# Fitting a minibinder to a Hymenobacter STAS/SEC14 domain-containing protein

The binder covers a largely helical surface on its target, a STAS/SEC14 domain-containing protein from Hymenobacter. Aliphatic and aromatic side chains fill the middle of this patch, with charged and polar residues around the rim. The binder has 64 residues and meets the patch with three helices and a loop. Every structure and outcome here is a computer's prediction, and none is a laboratory measurement.

Target sequence: MELQLLHETPNLAVFFDPANQWLFVDWRGDLTLALVQDNCVAVAQYLMDARYARILNSNVGVTSMAPNVPAWLAREFLPYLRLVDVQQVAWVHSPNLRVKCYTDTVLHGSDAPSVHVFDDLESAVTWLRTTYRLPVFSVGAMAA

Starting binder: MPDLADPSFLQAAALLRRIFTSDLETPRFTPDDYALIREAFRNPKARRALREFLREFAEFRRRR

This is the structural model for those sequences.
Amino acid sequence: MELQLLHETPNLAVFFDPANQWLFVDWRGDLTLALVQDNCVAVAQYLMDARYARILNSNVGVTSMAPNVPAWLAREFLPYLRLVDVQQVAWVHSPNLRVKCYTDTVLHGSDAPSVHVFDDLESAVTWLRTTYRLPVFSVGAMAA
Amino acid sequence: MPDLADPSFLQAAALLRRIFTSDLETPRFTPDDYALIREAFRNPKARRALREFLREFAEFRRRR
């Protein structure tokens, strides 16, 4: 099944992936804090409209990032993702080493939501497909 | 703009607005602040109202 484009700006495309049932968030260009915040309001709306337990987040097209962007993400936006029941985020690095360094430093050790970092989309997709599981049967259902 | 007179909705909406306008020089949100938002998100009616608030907020930002 093909990706469904939900939202697009000069710095962001948001897709729904119906085959995998996750949100694909594809960033590009030069990211300032104001631009990221404006675009994240849109992402936040889609996360409230439907439950997405998993997000594929790509920085492959990101060419620069202001240093306060990763700080804001860690301090303010990751806690929002937990509030809307996001469980896993696969984060694909920018090929720009400075951007990669900024995001690596900030994303290290996040476990609510679980954030894992990858050098390529294929590895990120594999991780999201193999580590997420449907809710386990309740104890009562197993006993019946 | 949807207007719920519920104090917990108004407080949660104000905190959500702060998230998307934070310049990192404001004080961090406290655990109690996040608990207010979390409680509102657990209530289906309040969560729906917060979704509408974000829609209006996004439209307001686009028009400036």

All mutations are in the binder. Each candidate is built on, and compared with, the best design so far, which at first is the starting design.

## 1. Ala58Gly

Ala58, in helix 3, only brushes target Val41 and Gln45. Replacing it with glycine makes essentially no difference in silico, and the alanine stays. Gly58 still grazes Val41, so the missing methyl group probably contributes little in this design.

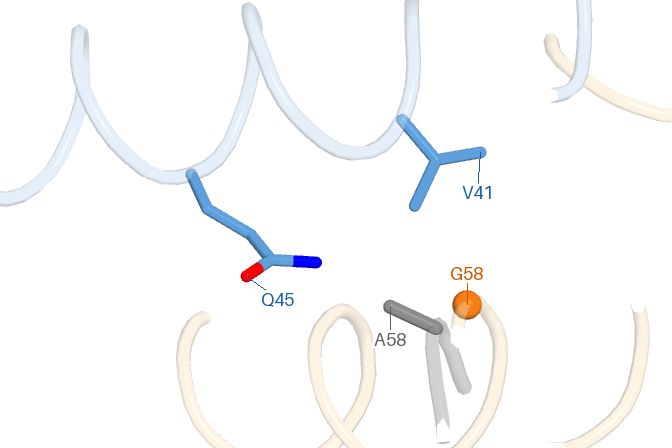
Ala58Gly beside target Val41 and Gln45, with the old side chain gray, the new one orange and target residues blue. Throughout, dashed lines are the polar contacts of just the one model drawn; the text follows the consensus of the predictions, so the two can differ.

## 2. Phe20Leu, Arg51Asn, Leu54Trp, Arg55Ser

Phe20, in helix 1, sits among target Cys40, Val41, Ala44, Trp72 and Phe77. In helix 3, Arg51 forms a salt bridge with target Asp49, Leu54 rests against target Ala44, Gln45 and Met48, and Arg55 grazes Gln45.

This candidate underperforms badly in silico, with no dependable placement on the target. Removing a salt bridge while resizing hydrophobic side chains may be too disruptive, but no single mutation can be blamed.

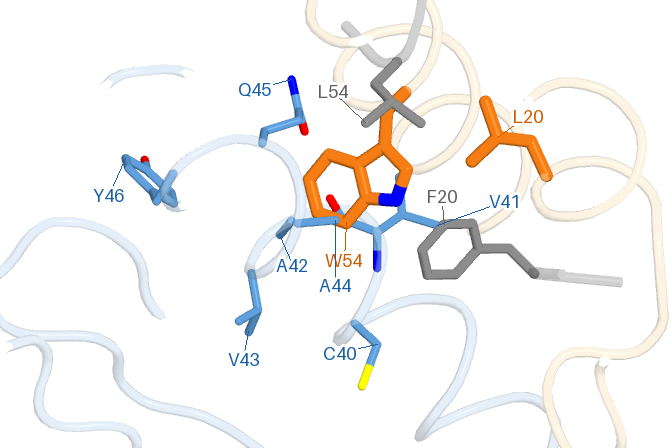
Leu54Trp and Phe20Leu, overlaid on the earlier pose, near target Cys40, Val41, Ala44 and Gln45.

## 3. Arg28Trp

The loop residue Arg28 lies against target Arg75, bringing positive charges together. Tryptophan here is expected to hurt. It keeps the contact and removes the like-charge pairing, while binder Arg18 gains a salt bridge to target Glu76 and binder Arg38 approaches target Arg82. That new pairing of positive charges might cost something, but the contacts offer no clear explanation.

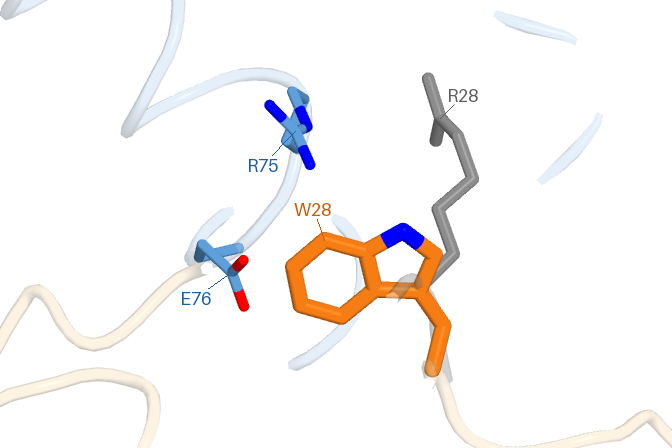
Arg28Trp near target Arg75 and Glu76, with the old binder overlaid on the new pose.

## 4. Phe20Tyr

This mutation adds a hydroxyl to the ring enclosed by target Cys40, Val41, Ala44, Trp72 and Phe77. It is expected to hurt severely, and the binder no longer has a reliable predicted position. The pocket probably lacks either room for the hydroxyl or a hydrogen-bond partner to compensate for burying it.

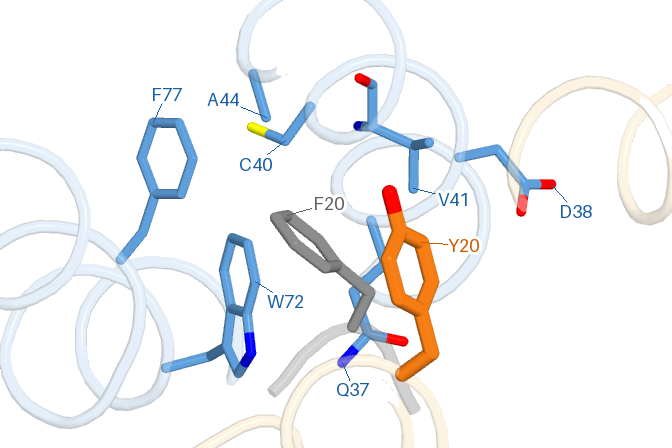
Phe20Tyr, overlaid on the earlier pose, among target Cys40, Val41, Ala44, Trp72 and Phe77.

## 5. Phe29Trp

Phe29, in the loop, makes only glancing contact with target Glu76. With tryptophan, the candidate performs about as well in silico and is not kept. Trp29 hydrogen-bonds to Glu76 and reaches target Leu83, but binder Leu24 loses contact with target Arg75, as does binder Leu54 with target Ala44. The gains and losses may cancel.

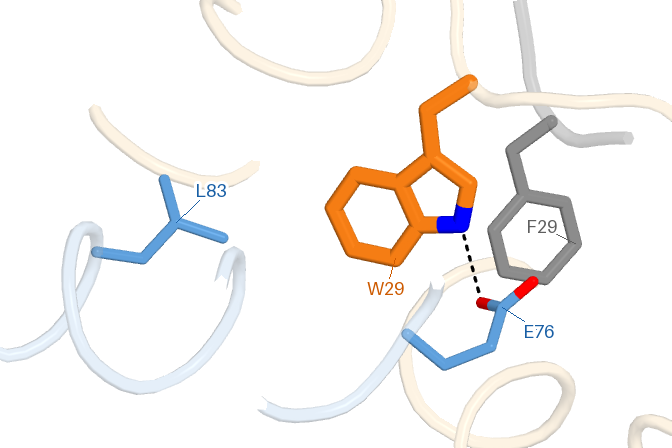
Phe29Trp with target Glu76 and Leu83.

## 6. Ile19Ser, Leu24Asp, Thr26Asp, Tyr34Met

Ile19, in helix 1, touches target Glu76 and has a backbone hydrogen bond to target Trp72. In the loop, Leu24 lies against target Asn68, Ala71, Trp72 and Arg75, and both it and Thr26 make backbone hydrogen bonds to Arg75. Tyr34, in helix 2, hydrogen-bonds to Glu76 and meets target Pro79 and Leu83.

Together these mutations are expected to hurt greatly, leaving the docking uncertain. Lost hydrophobic surface and added negative charge near Glu76 are plausible causes that cannot be separated here.

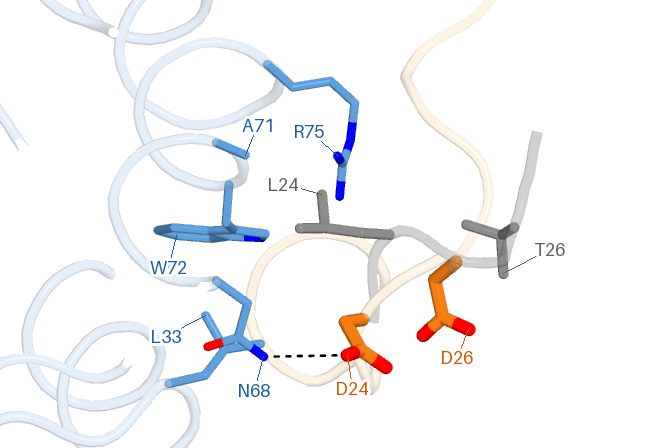
Leu24Asp and Thr26Asp near target Asn68, Ala71, Trp72 and Arg75.

## 7. Ile37Leu

Ile37, in helix 2, leans on target Leu83. Its isomer leucine outperforms it in silico by a wide margin, and this candidate becomes the best design so far. Leu37 touches the same target residue, so the contacts do not explain the gain. Leucine branches farther from the backbone and generally suits helices better, which may improve the local fit.

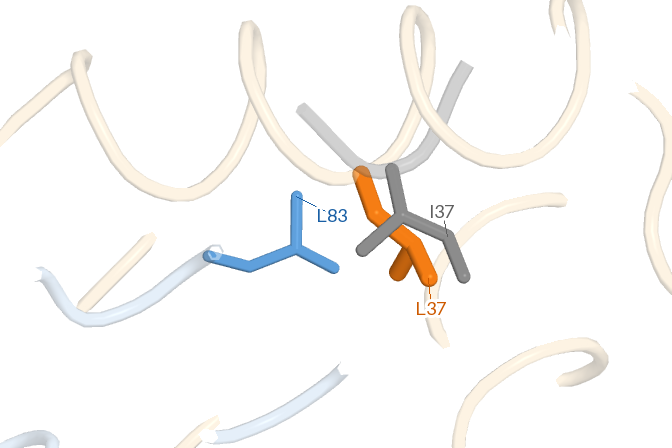
Ile37Leu next to target Leu83.

## 8. Ile19Asp

Ile19 now touches target Tyr80 as well as Glu76, and keeps its backbone hydrogen bond to Trp72. The aspartate candidate underperforms drastically in silico, and its position on the target is unresolved. A short acidic side chain would cover Tyr80 poorly and could repel Glu76.

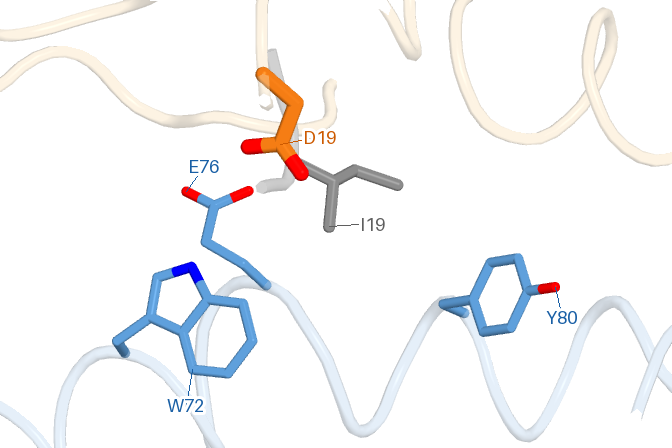
Ile19Asp, overlaid on the earlier pose, with target Trp72, Glu76 and Tyr80.

## 9. Ile19Met

The same isoleucine, set against target Glu76 and Tyr80, becomes methionine. This mutation is expected to help, and it is carried forward alongside Leu37.

Met19 keeps the Tyr80 contact and the backbone bond to target Trp72 but leaves Glu76. Binder Ser22 gains a hydrogen bond to Trp72, while binder Leu24 loses side-chain contact with Trp72 and target Arg75. A flexible, unbranched hydrophobic residue may settle more easily beside Tyr80.

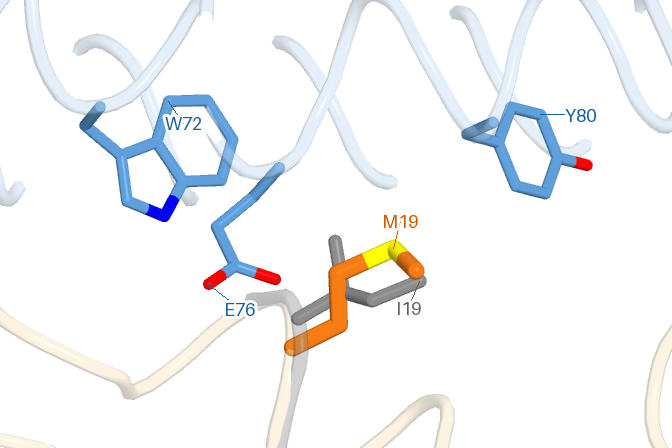
Ile19Met with target Trp72, Glu76 and Tyr80.

## 10. Phe29Tyr

Tyrosine replaces the loop phenylalanine that skims target Glu76. The candidate underperforms in silico. Tyr29 also just skims Glu76, without the hydrogen bond tryptophan made, and binder Arg61 fits less closely against target Asp38. The hydroxyl apparently earns nothing at the interface, though the reason for the decline is unclear.

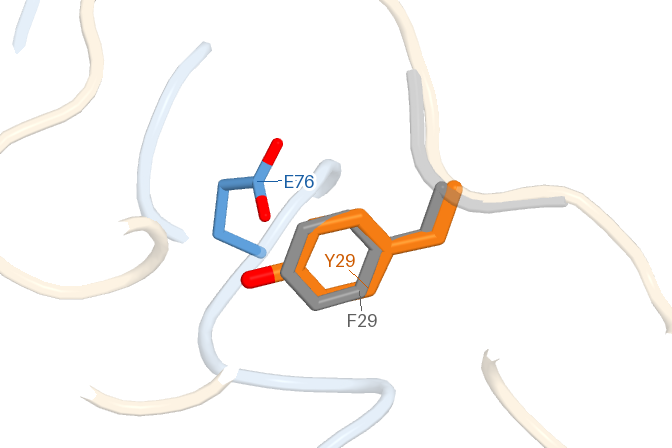
Phe29Tyr beside target Glu76.

## 11. Arg28Glu, Arg38Met, Ala58His, Arg61His

Arg28 adjoins target Arg75, and Arg38, in helix 2, brushes target Leu83. In helix 3, Ala58 now meets target Val41 and Ala42, and Arg61 forms a salt bridge with target Asp38.

In silico, the combination underperforms heavily. Glu28 touches Arg75 without forming a salt bridge, Met38 rests on Leu83, His58 keeps alanine's partners, and His61 hardly reaches Asp38. The broken salt bridge is a reasonable suspect, but this candidate does not isolate it.

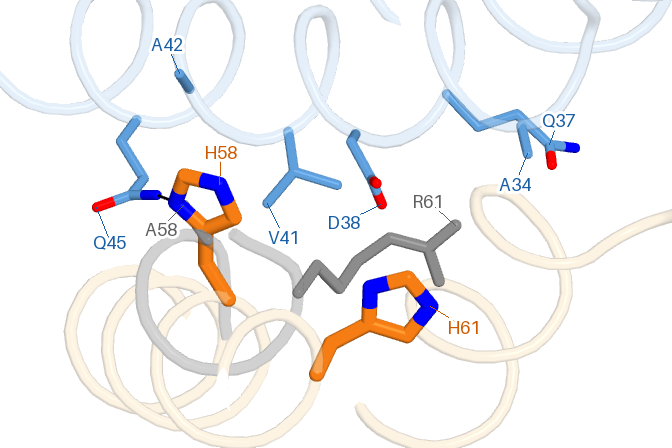
Ala58His and Arg61His near target Asp38, Val41 and Ala42.

## 12. Leu54Phe

Leu54 nestles against target Val41, Ala44, Gln45 and Met48. Enlarging it to phenylalanine is expected to hurt. The ring retains these partners, but binder Arg47 and Leu50 both lose contact with Met48. The extra bulk may prop that part of helix 3 away from the target.

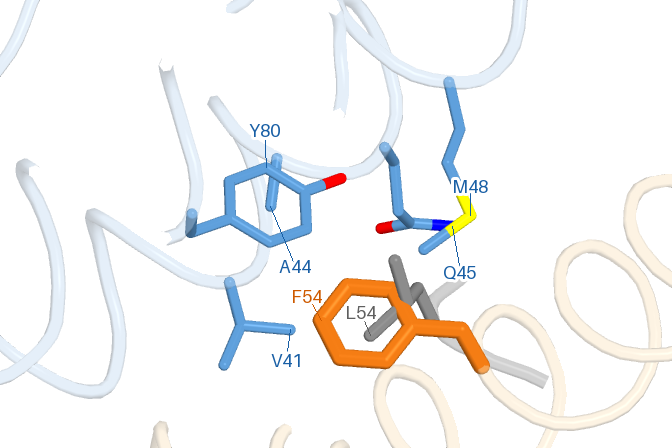
Leu54Phe against target Val41, Ala44, Gln45 and Met48.

## 13. Phe20Met

Methionine takes the place of the ring between target Cys40, Val41, Ala44, Trp72 and Phe77. The result underperforms in silico. Met20 picks up target Tyr80 but loses Cys40 and Trp72, suggesting that a slender chain fills this pocket less well than a flat ring.

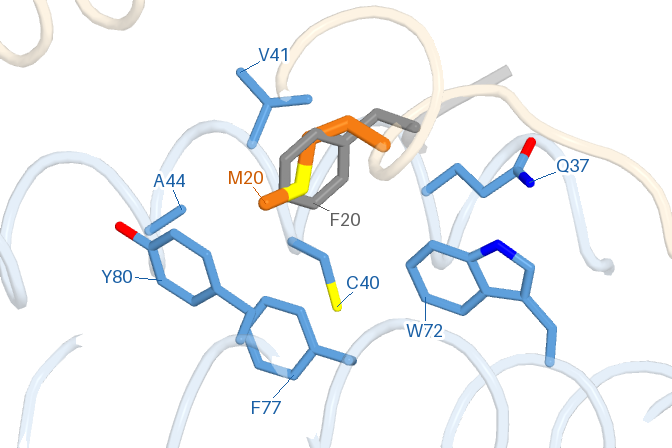
Phe20Met among target Cys40, Val41, Ala44, Trp72, Phe77 and Tyr80.

## 14. Arg28Tyr

Arg28, still close to the like charge of target Arg75, becomes tyrosine. The prediction is that this hurts. Tyr28 lies against Arg75 and no other contacts change, so the interface leaves the result unexplained. As with tryptophan, removing the apparent repulsion brings no net benefit.

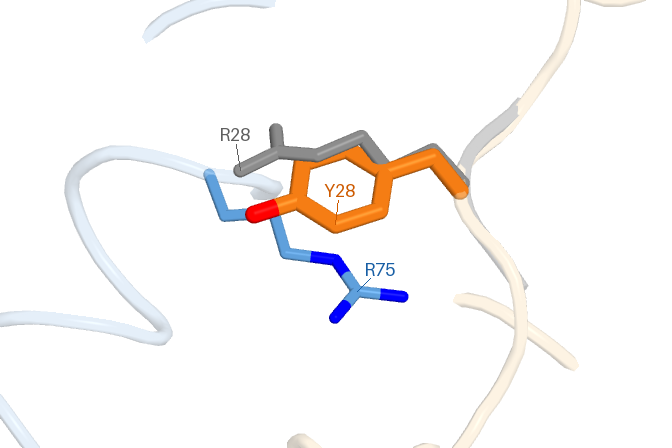
Arg28Tyr alongside target Arg75.

## 15. Phe20Trp

Here the phenylalanine surrounded by target Cys40, Val41, Ala44, Trp72 and Phe77 becomes a larger aromatic. The candidate underperforms sharply in silico, although Trp20 keeps all those neighbours and adds target Tyr80. Touching more residues need not mean fitting better. With the tyrosine and methionine results, this suggests a pocket closely matched to phenylalanine's size and shape.

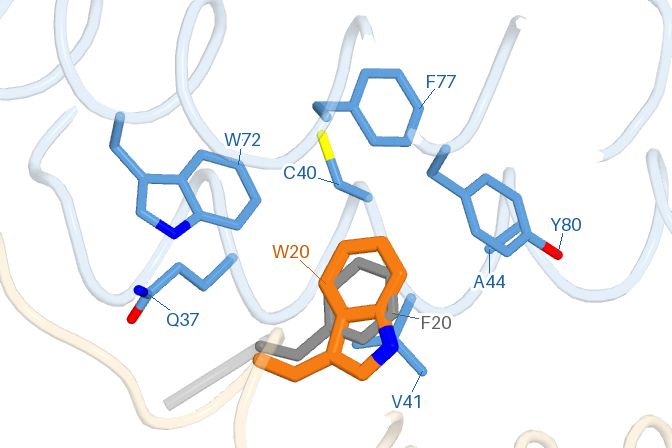
Phe20Trp with target Cys40, Val41, Ala44, Trp72, Phe77 and Tyr80.

## 16. Met19Ile, Ser22Ala, Arg28Ala, Tyr34Lys

Met19 rests on target Tyr80, and the loop residue Ser22 hydrogen-bonds to target Trp72 and, through its backbone, to target Gln37. Arg28 flanks target Arg75, and Tyr34 covers target Pro79.

This set is expected to hurt. Ile19 and Ala22 both touch target Glu76, but Ala28 scarcely reaches Arg75, and Lys34 leaves Pro79 and only grazes target Leu83. Undoing the helpful methionine may contribute, as may the thinner coverage of the rim.

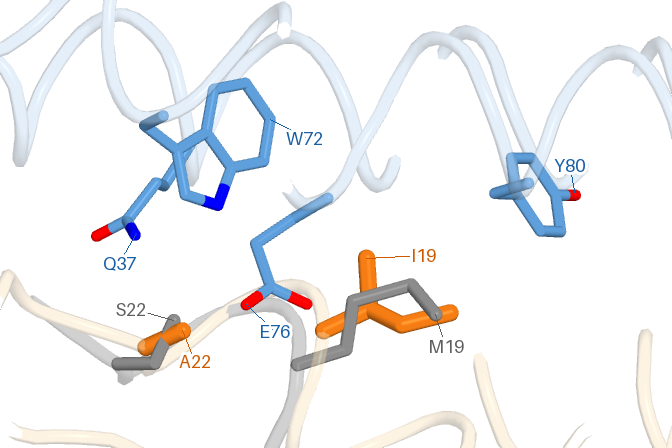
Met19Ile and Ser22Ala near target Gln37, Trp72, Glu76 and Tyr80.

## 17. Phe41Tyr

Phe41, in helix 2, fills a hydrophobic site formed by target Met48, Tyr80, Leu83 and Val84. Tyrosine underperforms here in silico. It hydrogen-bonds to target Asp85 and the Val84 backbone but gives up Met48, Tyr80 and Leu83. The hydroxyl seems to draw the ring toward polar partners at the expense of more useful nonpolar contact.

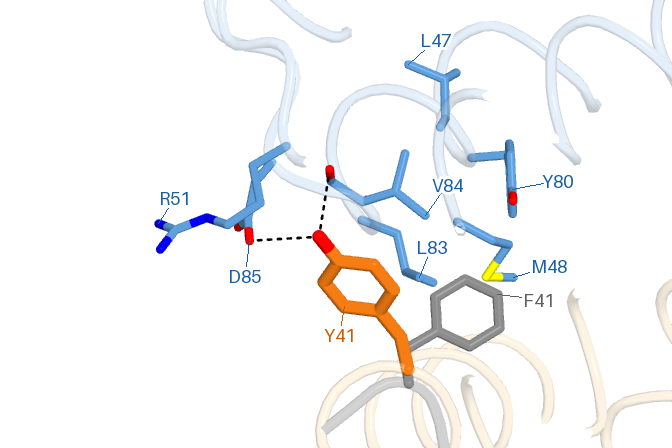
Phe41Tyr with target Met48, Tyr80, Leu83, Val84 and Asp85.

## 18. Ser22Tyr

Ser22 links to target Trp72 through its side chain and to target Gln37 through its backbone. Substituting tyrosine is expected to hurt. The backbone bond survives, but the Trp72 bond disappears and the ring finds no close partner. Its bulk may be awkward in this part of the loop.

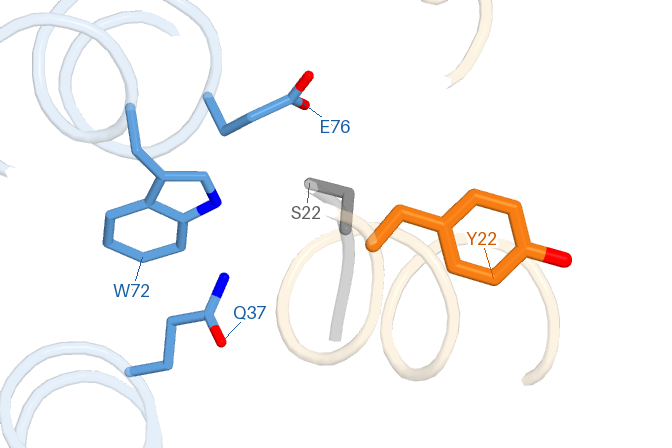
Ser22Tyr near target Gln37, Trp72 and Glu76.

## 19. Phe9Tyr, Thr21Ser, Ser22Ala, Leu24Ala

In helix 1, Phe9 has no consistent target contact and Thr21 grazes target Gln37. Ser22 hydrogen-bonds to Gln37 and target Trp72, while Leu24 touches target Ala71 and has a backbone bond to target Arg75.

This candidate outperforms the best design so far in silico, and all four mutations are kept. Tyr9 stays off the interface, Ser21 still grazes Gln37, and Ala24 merely brushes Arg75. Ala22 keeps the backbone bond to Gln37 and trades the Trp72 bond for contact with target Glu76. Smaller side chains may help the loop settle, but the credit belongs to the group.

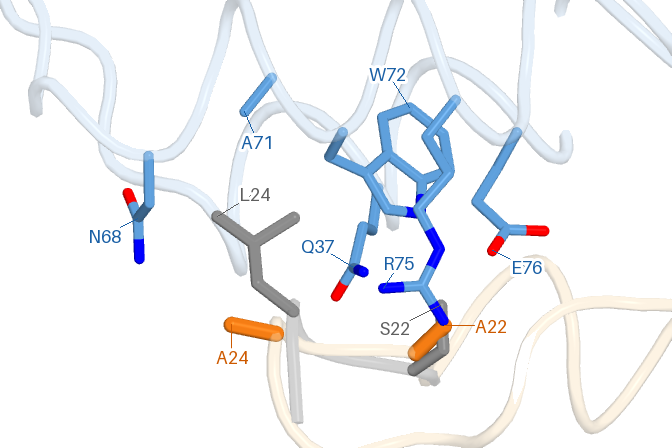
Ser22Ala and Leu24Ala near target Gln37, Ala71, Trp72, Arg75 and Glu76.

## The resulting design

Candidate 19 is the best overall, carrying Phe9Tyr, Ile19Met, Thr21Ser, Ser22Ala, Leu24Ala and Ile37Leu. It greatly outperforms the starting design in silico, and its interface is predicted with confidence.

Final binder: MPDLADPSYLQAAALLRRMFSADAETPRFTPDDYALLREAFRNPKARRALREFLREFAEFRRRR

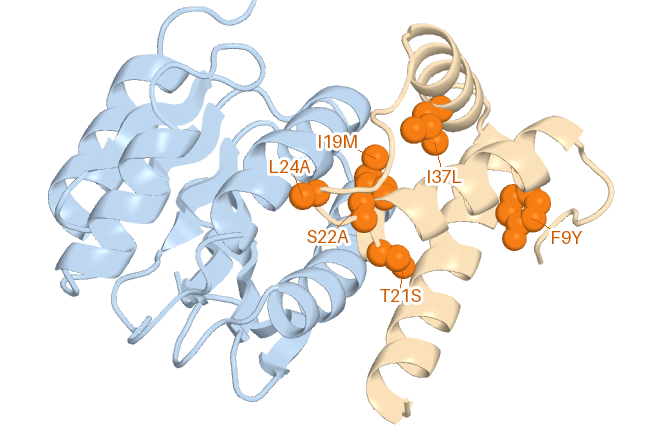
The final complex, with the target pale blue, the binder pale orange and side chains that differ from the start as orange spheres.

## What this target wants from a binder

The predictions favor closely fitted hydrophobic side chains at the centre. Binder position 20 prefers phenylalanine in the pocket of target Cys40, Val41, Ala44, Trp72 and Phe77, and position 41 prefers it against target Met48, Tyr80, Leu83 and Val84. Leucine suits binder position 37, on target Leu83, and position 54, by target Ala44, Gln45 and Met48. Methionine suits position 19, beside target Tyr80.

At the rim, the favored design keeps salt bridges from binder Arg51 to target Asp49 and from binder Arg61 to target Asp38, though neither is tested alone. Its loop makes backbone hydrogen bonds to target Gln37 and Arg75, accepts alanine at positions 22 and 24, and retains Arg28 despite the neighbouring positive charge.

The predictions argue against adding a hydroxyl to binder Phe20, Phe29 or Phe41, resizing Phe20, enlarging Leu54, placing aspartate at position 19, or putting an aromatic ring at position 22 or 28. On this surface, they favor a good fit over simply adding contacts or hydrogen bonds.